Q: The target is a DUF1330 domain-containing protein from Burkholderiaceae.

Target sequence: MTKGYIFAEVTIHSANAEWNEYSSKVQATLDAYGGVFLIRGGAENVLEGTKEGGTIVVLEFESPRRAEEWYASTAYQDILPLRLRNADARVMCLAGAN

Starting minibinder sequence: DAPVDELLRAAEGIVRLAERRGGNLEDLLSAFEIKERRFRKAVGRADISGEERRRHRARMRSLRRRMDAVLAQ

Predicted structure:
Amino acid sequence: MTKGYIFAEVTIHSANAEWNEYSSKVQATLDAYGGVFLIRGGAENVLEGTKEGGTIVVLEFESPRRAEEWYASTAYQDILPLRLRNADARVMCLAGAN
Amino acid sequence: DAPVDELLRAAEGIVRLAERRGGNLEDLLSAFEIKERRFRKAVGRADISGEERRRHRARMRSLRRRMDAVLAQ
Repeated sequence: MTKGYIFAEVTIHSANAEWNEYSSKVQATLDAYGGVFLIRGGAENVLEGTKEGGTIVVLEFESPRRAEEWYASTAYQDILPLRLRNADARVMCLAGAN
Repeated sequence: DAPVDELLRAAEGIVRLAERRGGNLEDLLSAFEIKERRFRKAVGRADISGEERRRHRARMRSLRRRMDAVLAQ
């Protein structure tokens, strides 16, 4: 019933062919799990405080369990090292408010 | 330039992925070594006490030992 979300802050330190490969393949890994991008970077207006970290990404899934299954999936895990080598990220799975 | 804490957390995340035997260990080691190299640069340049620097370096050595242990299995 409660939606699931992946929240990530991603700082790219090597925008190279490996990073481009990750970016081009990540959508296909989401499709099998019903994941959709709600936020994929873009303009940010900081209203209070200071923002540390990089680009914000938000994915929505039908449940937190589904989001975790995607993250652990063979399809995603196969491309994950491409991100790990070329970016720093903080990634969390969050439950929606209902 | 990522902060020292962020690089340590990133390296630990890679170690945990390797310990779960998820993904390609060779690819995970490559990613770990990139974080390790960036950490060594960041920790040497950081405006922190000598004690804090030693604690950070000890934490990275511990992470490296965990990574090595997974690779030895």

All structures and effects on binding here are computed predictions, not measurements.

What happens on changing the binder's isoleucine 34 to tryptophan?

A: Ile34, in helix 2, rests against the target's Arg85. The mutant ranks worse than the starting design, which remains the incumbent. No reliable bound arrangement emerges, so the cause is uncertain, but the indole may be too bulky here.

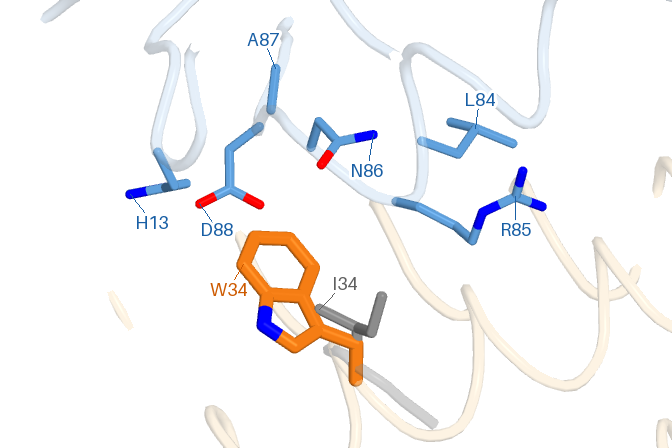
Isoleucine 34 to tryptophan near target Leu84 and Arg85, with the old side chain gray, the new one orange and target residues blue. Throughout, dashed lines are the polar contacts of just the one model drawn; the discussion ignores those that don't recur across predictions.

Q: What about isoleucine 34 to glutamate together with arginine 38 to threonine?

A: One turn along from Ile34 and its contact with target Arg85, Arg38 packs against and hydrogen-bonds to target His13, and forms a salt bridge with target Asp88. The pair is expected to reduce affinity. The binder cannot be placed with confidence; added negative charge near Asp88 may be unfavorable, but neither substitution can be singled out.

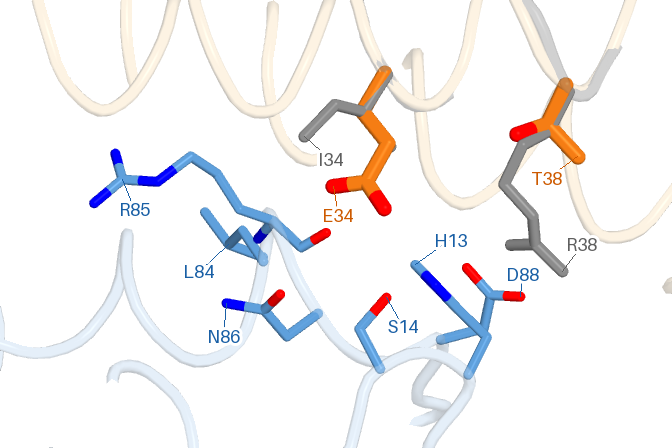
Isoleucine 34 to glutamate and arginine 38 to threonine, overlaid on the earlier pose near target His13, Arg85 and Asp88.

Q: And arginine 38 to tryptophan alone?

A: This replaces the same partner of target His13 and Asp88, and gives a poorer predicted binder. Its placement is uncertain. A large aromatic ring presumably cannot stand in for arginine's charged, hydrogen-bonding tip.

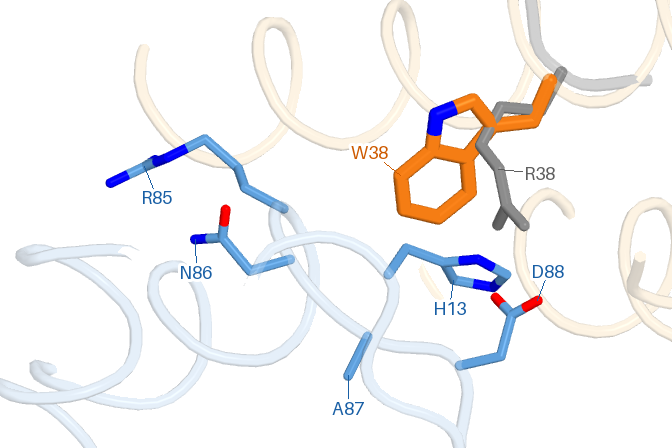
Arginine 38 to tryptophan beside target His13, Arg85 and Asp88.

Q: How does arginine 38 to serine compare?

A: Arginine's links to target His13 and Asp88 are again at stake, and the mutant ranks worse. It has no dependable pose, but serine, though polar, is probably too short to reach those residues.

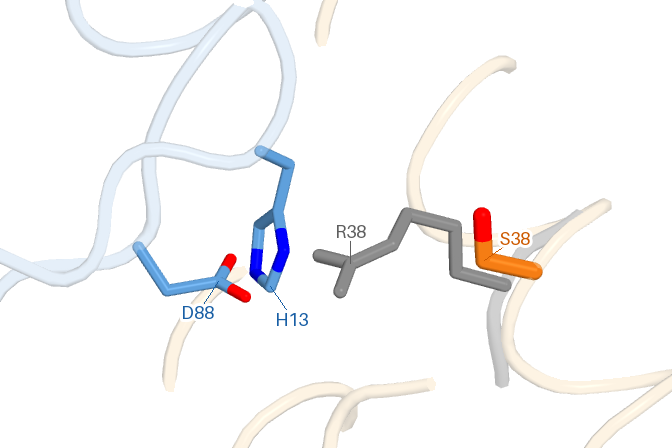
Arginine 38 to serine with target His13 and Asp88.

Q: What does glycine 22 to leucine do?

A: Gly22 lies in a binder loop and has no steady contact with the target. The modelled interface improves, and this mutant becomes the incumbent. Leu22 nestles against target Tyr71 and Ala72, probably helping by burying nonpolar surface. Elsewhere, binder Ala10 now meets target Asp88 and binder Leu17 meets Tyr71, while binder Arg38 loses its salt bridge.

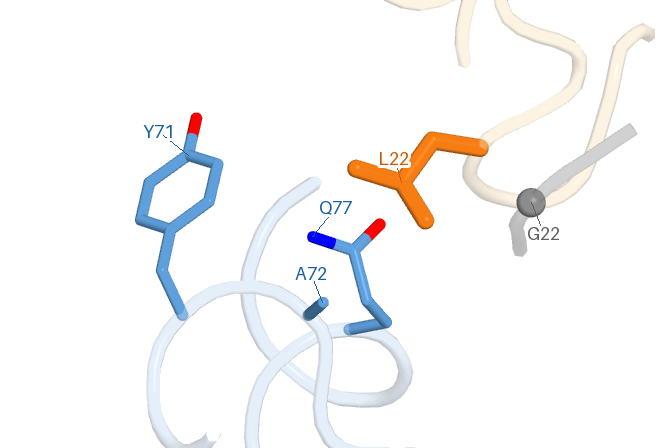
Glycine 22 to leucine near target Tyr71, Ala72 and Gln77.

Q: What follows from glutamate 6 to arginine?

A: Glu6, in helix 1, only grazes target Thr11, Gly53, Gly54 and Asp88. The substitution is expected to enhance affinity greatly and is carried forward. Arg6 lies against Thr11 and Asp88 and forms a salt bridge with the latter. The likely benefit is that repulsion between two acidic side chains gives way to attraction.

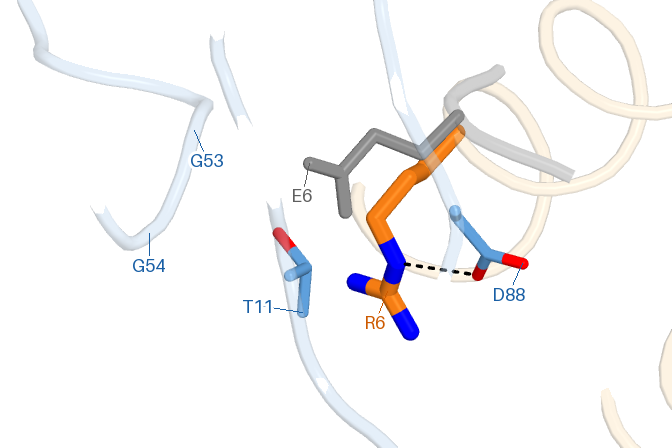
Glutamate 6 to arginine among target Thr11, Gly53, Gly54 and Asp88.

Q: How about arginine 9 to histidine plus lysine 35 to histidine?

A: Arg9, in helix 1, sits near the like-charged target Arg90. Lys35, in helix 2, hydrogen-bonds to the target's His13 and the backbone of Leu84 and Ala87, and pairs with its Asp88. This mutant ranks far worse. His9 makes no stable contact, His35 retains only the Ala87 bond, and binder Leu22 comes off target Tyr71 and Ala72. Losing lysine's network is a plausible cause, though the two substitutions are not separated here.

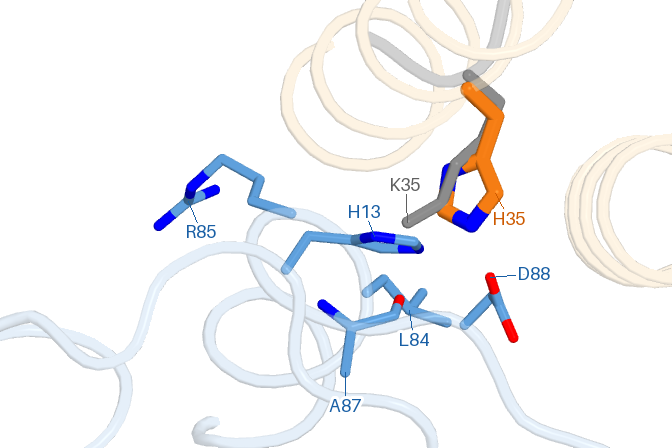
Lysine 35 to histidine with target His13, Leu84, Ala87 and Asp88.

Q: And aspartate 5 to arginine with leucine 7 to methionine?

A: Both are in helix 1, where Asp5 has no lasting target contact and Leu7 just brushes target Asp88. The result is a better predicted binder, so both substitutions join the incumbent. Arg5 is no more engaged than its predecessor, and Met7 still only brushes Asp88. The contacts do not explain the gain or show which substitution supplies it.

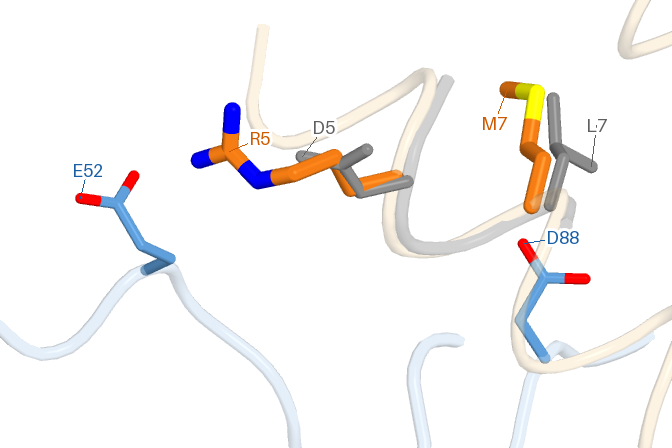
Aspartate 5 to arginine and leucine 7 to methionine, with target Glu52 and Asp88.

Q: What is the effect of serine 62 to glutamate?

A: Ser62, in helix 3, does not engage the target. Predicted affinity is essentially unchanged, and the incumbent keeps serine. Glu62 finds no partner either, probably being too far from the interface for its charge to matter.

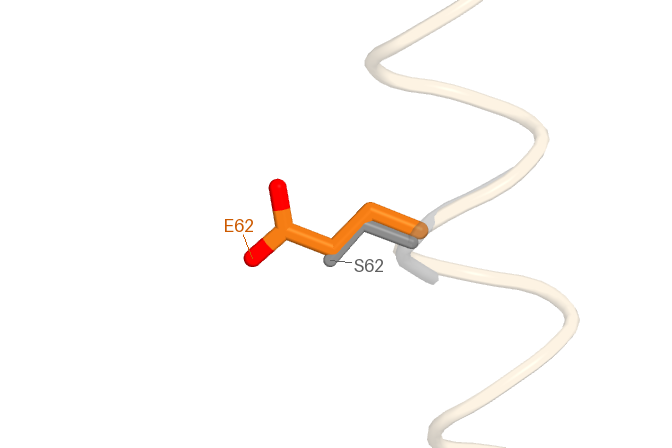
Serine 62 to glutamate, with no target residue near enough to be drawn.

Q: What about leucine 17 to serine combined with leucine 22 to valine?

A: Leu17, in helix 1, leans on target Tyr71, while Leu22 in the incumbent covers target Tyr71, Ala72 and Gln77. The modelled interface deteriorates sharply. Ser17 makes no consistent contact, and Val22 scarcely reaches Gln77. Shortening both side chains seems to uncover the patch around Tyr71, though each one's share is unknown.

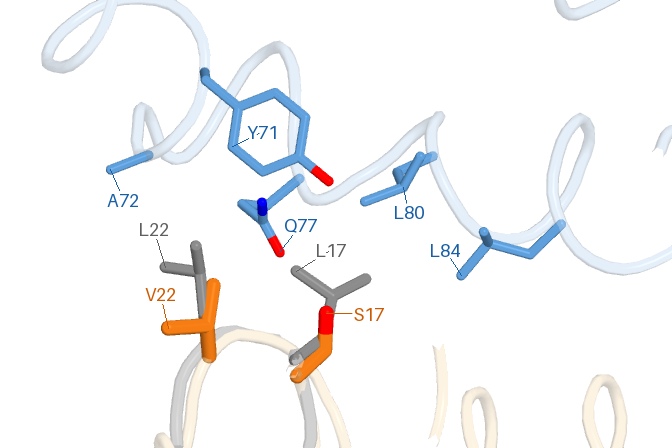
Leucine 17 to serine and leucine 22 to valine near target Tyr71, Ala72 and Gln77.

Q: How does lysine 35 to isoleucine fare?

A: Lys35 ties together the target's His13, Asp88 and the backbone of Leu84 and Ala87. The mutant is a far poorer predicted binder, with no trustworthy pose. Isoleucine's side chain offers neither charge nor hydrogen bonds, so this result, like the histidine pair, suggests that the site needs lysine's long reach and ammonium group.

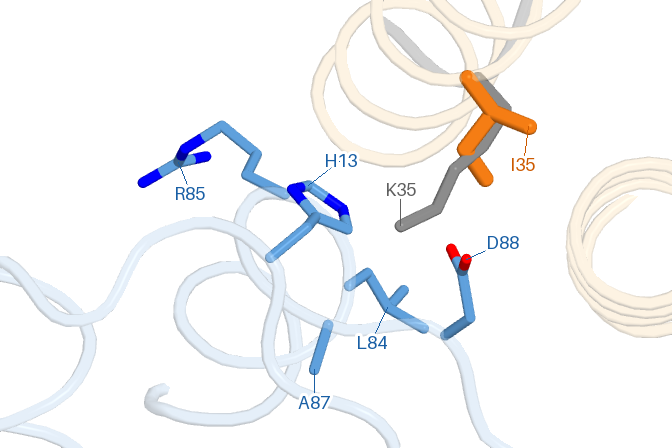
Lysine 35 to isoleucine, overlaid on the earlier pose beside target His13, Leu84, Ala87 and Asp88.

Q: And arginine 6 to threonine?

A: Arg6 contacts target Thr11 and makes an ion pair with target Asp88. Threonine is expected to reduce affinity, so arginine stays. Thr6 still touches Asp88 but lacks the salt bridge and the Thr11 contact. Arginine thus outranks both an acidic and a neutral residue, which suggests it does more than relieve repulsion.

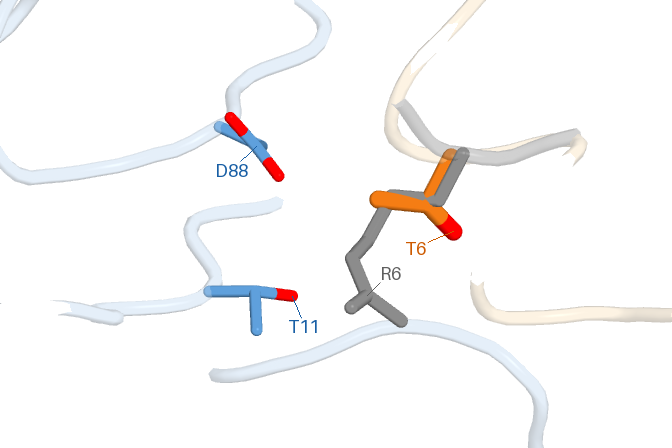
Arginine 6 to threonine beside target Thr11 and Asp88.

Q: What happens with alanine 31 to methionine?

A: Ala31, in helix 2, sits against target Leu84 and Arg85. The mutant ranks far worse. Met31 keeps those contacts and adds target Pro81, but binder Asp27 loses Pro81. Target Gln77 also loses its packing with binder Leu22 and its hydrogen bond to the backbone of binder Gly23. The longer side chain may prop the neighboring loop away from the target.

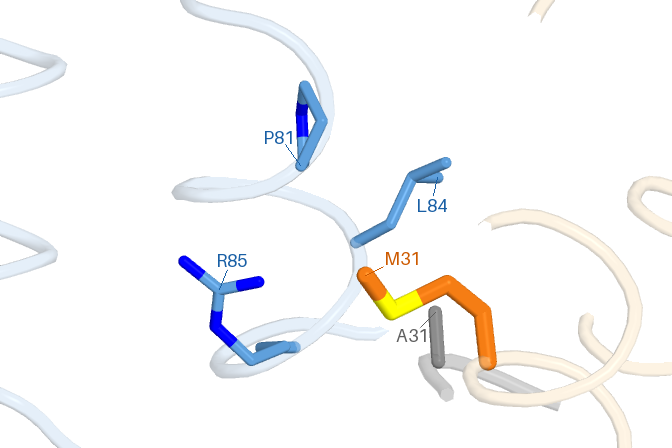
Alanine 31 to methionine with target Pro81, Leu84 and Arg85.

Q: What does leucine 17 to valine do?

A: Leu17 rests on target Tyr71. The mutant ranks about level with the incumbent and is not adopted. Val17 only skims target Tyr71, Gln77 and Leu80, so close packing here appears dispensable. The earlier loss with Ser17 and Val22 may therefore owe more to position 22, or to serine's polarity.

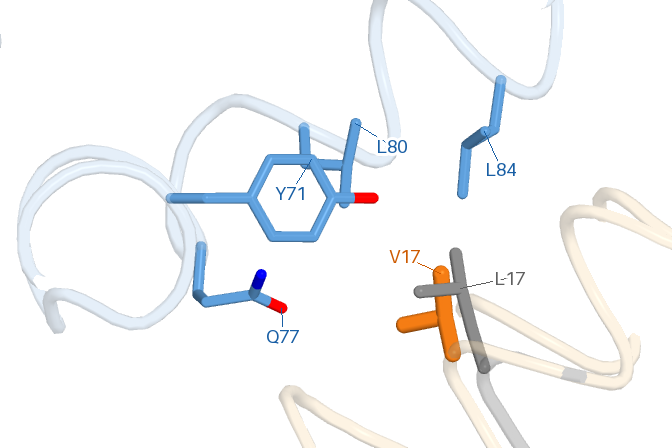
Leucine 17 to valine near target Tyr71, Gln77 and Leu80.

Q: And serine 30 to glutamine?

A: Ser30, in helix 2, makes glancing contact with target Arg85. The modelled interface holds steady, and serine is retained. Gln30 does pack against Arg85, but the added contact may be worth no more than the cost of ordering a flexible side chain.

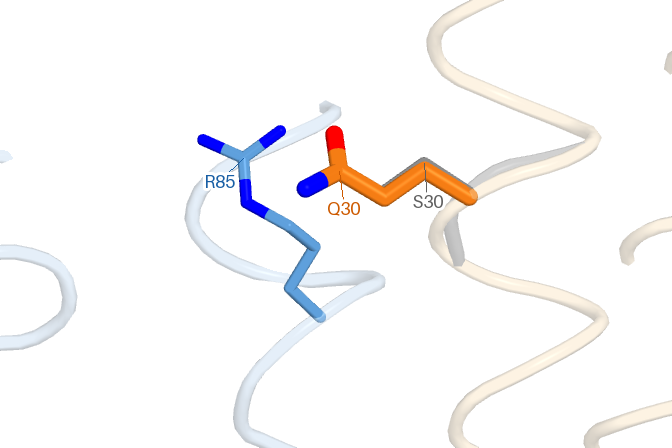
Serine 30 to glutamine beside target Arg85.

Q: How about arginine 38 to leucine?

A: In the incumbent, Arg38 still packs against and hydrogen-bonds to target His13, without its original salt bridge. Leucine is expected to reduce affinity severely, and no convincing complex is predicted. Together with the tryptophan and serine mutants, this suggests that both length and a polar tip matter here.

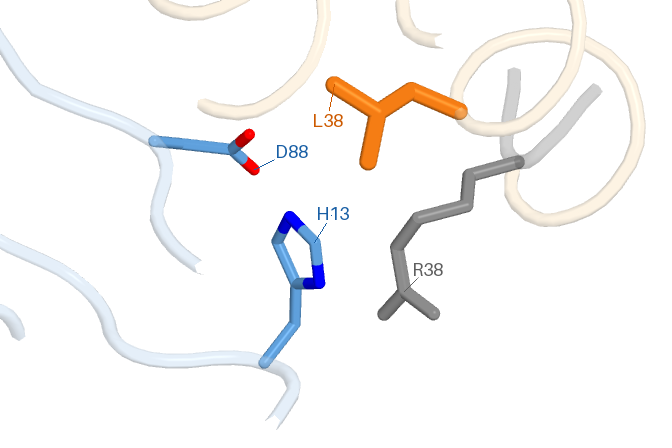
Arginine 38 to leucine, overlaid on the earlier pose with target His13 and Asp88.

Q: What comes of alanine 10 to valine?

A: Ala10, one turn from Arg6 in helix 1, lies against target Asp88. The mutant is a much poorer predicted binder. Val10 keeps that contact, but Arg6 stops packing against target Thr11 and Asp88, and binder Leu22 leaves target Tyr71. The extra bulk probably shifts how the helix sits.

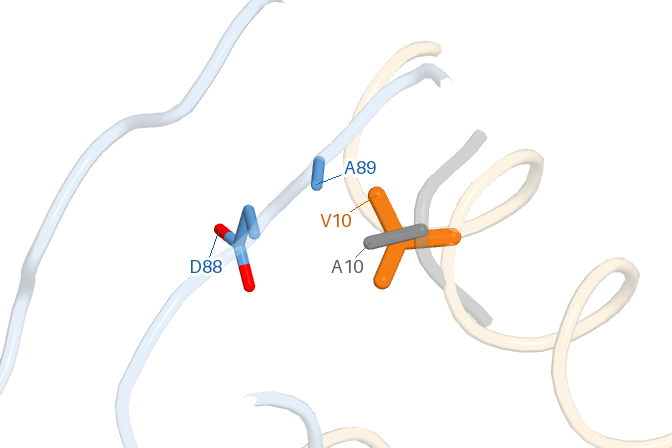
Alanine 10 to valine near target Asp88 and Ala89.

Q: And alanine 10 to tryptophan?

A: The same methyl group against target Asp88 is replaced, and the modelled interface deteriorates markedly. Trp10 touches Asp88, and binder Asp27 gains a salt bridge to target Arg85, but binder Arg6 loses both its packing and its salt bridge. As with valine, a larger residue seems to displace Arg6.

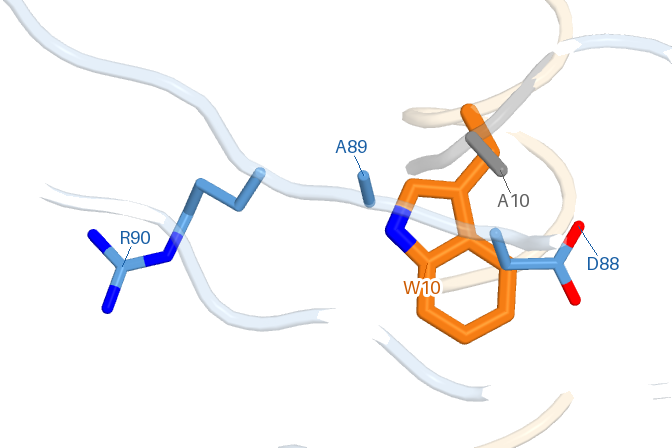
Alanine 10 to tryptophan with target Asp88, Ala89 and Arg90.

Q: What about alanine 31 to leucine?

A: Ala31 is tucked against target Leu84 and Arg85. With leucine, the design ranks far worse. Leu31 preserves those contacts, and binder Arg9 gains a salt bridge to target Glu52. However, the binder loses Arg6's salt bridge to Asp88, Gly23's backbone bond to Gln77 and Asp27's contact with Pro81. Methionine disrupts a similar region, which points to a lack of room.

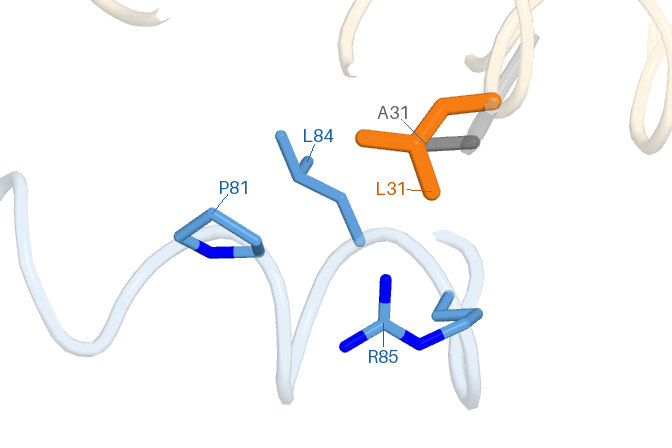
Alanine 31 to leucine beside target Pro81, Leu84 and Arg85.

Q: Which design ranks best overall?

A: It is the incumbent carrying aspartate 5 to arginine, glutamate 6 to arginine, leucine 7 to methionine and glycine 22 to leucine. It is a far better predicted binder than the start, and its interface is modelled with confidence.

Its sequence is: DAPVRRMLRAAEGIVRLAERRLGNLEDLLSAFEIKERRFRKAVGRADISGEERRRHRARMRSLRRRMDAVLAQ

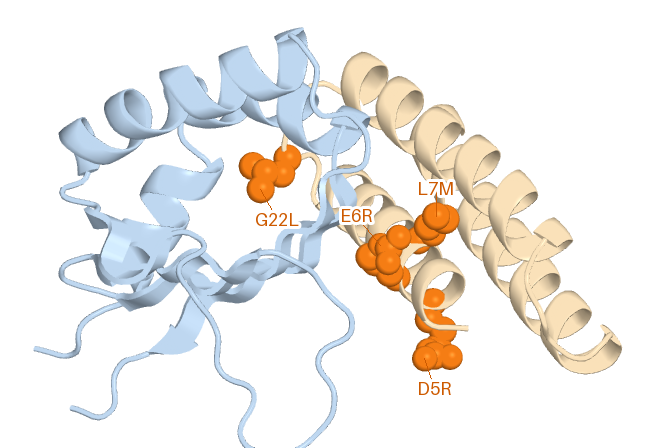
The whole final complex, with the target pale blue, the binder pale orange and side chains that differ from the start as orange spheres.

Q: What does this target want from a binder?

A: The predictions favor long, positively charged side chains around the target's Asp88 and His13. On the binder, Arg6 and Lys35 pair with Asp88, Lys35 also bonds to the target backbone, and both Lys35 and Arg38 engage His13. They also favor leucine at binder position 22, against target Tyr71, Ala72 and Gln77, while position 17 accepts leucine or valine. Isoleucine at 34 is preferred to tryptophan against target Arg85. Binder Arg5 and Met7 are favored as a pair, for no evident structural reason.

The predictions disfavor an acidic residue at binder position 6, shorter or uncharged replacements at 6, 35 and 38, and added bulk at 10 and 31. Alanine suits both of those close-fitting sites, where larger residues keep their own contacts but cost the binder others elsewhere.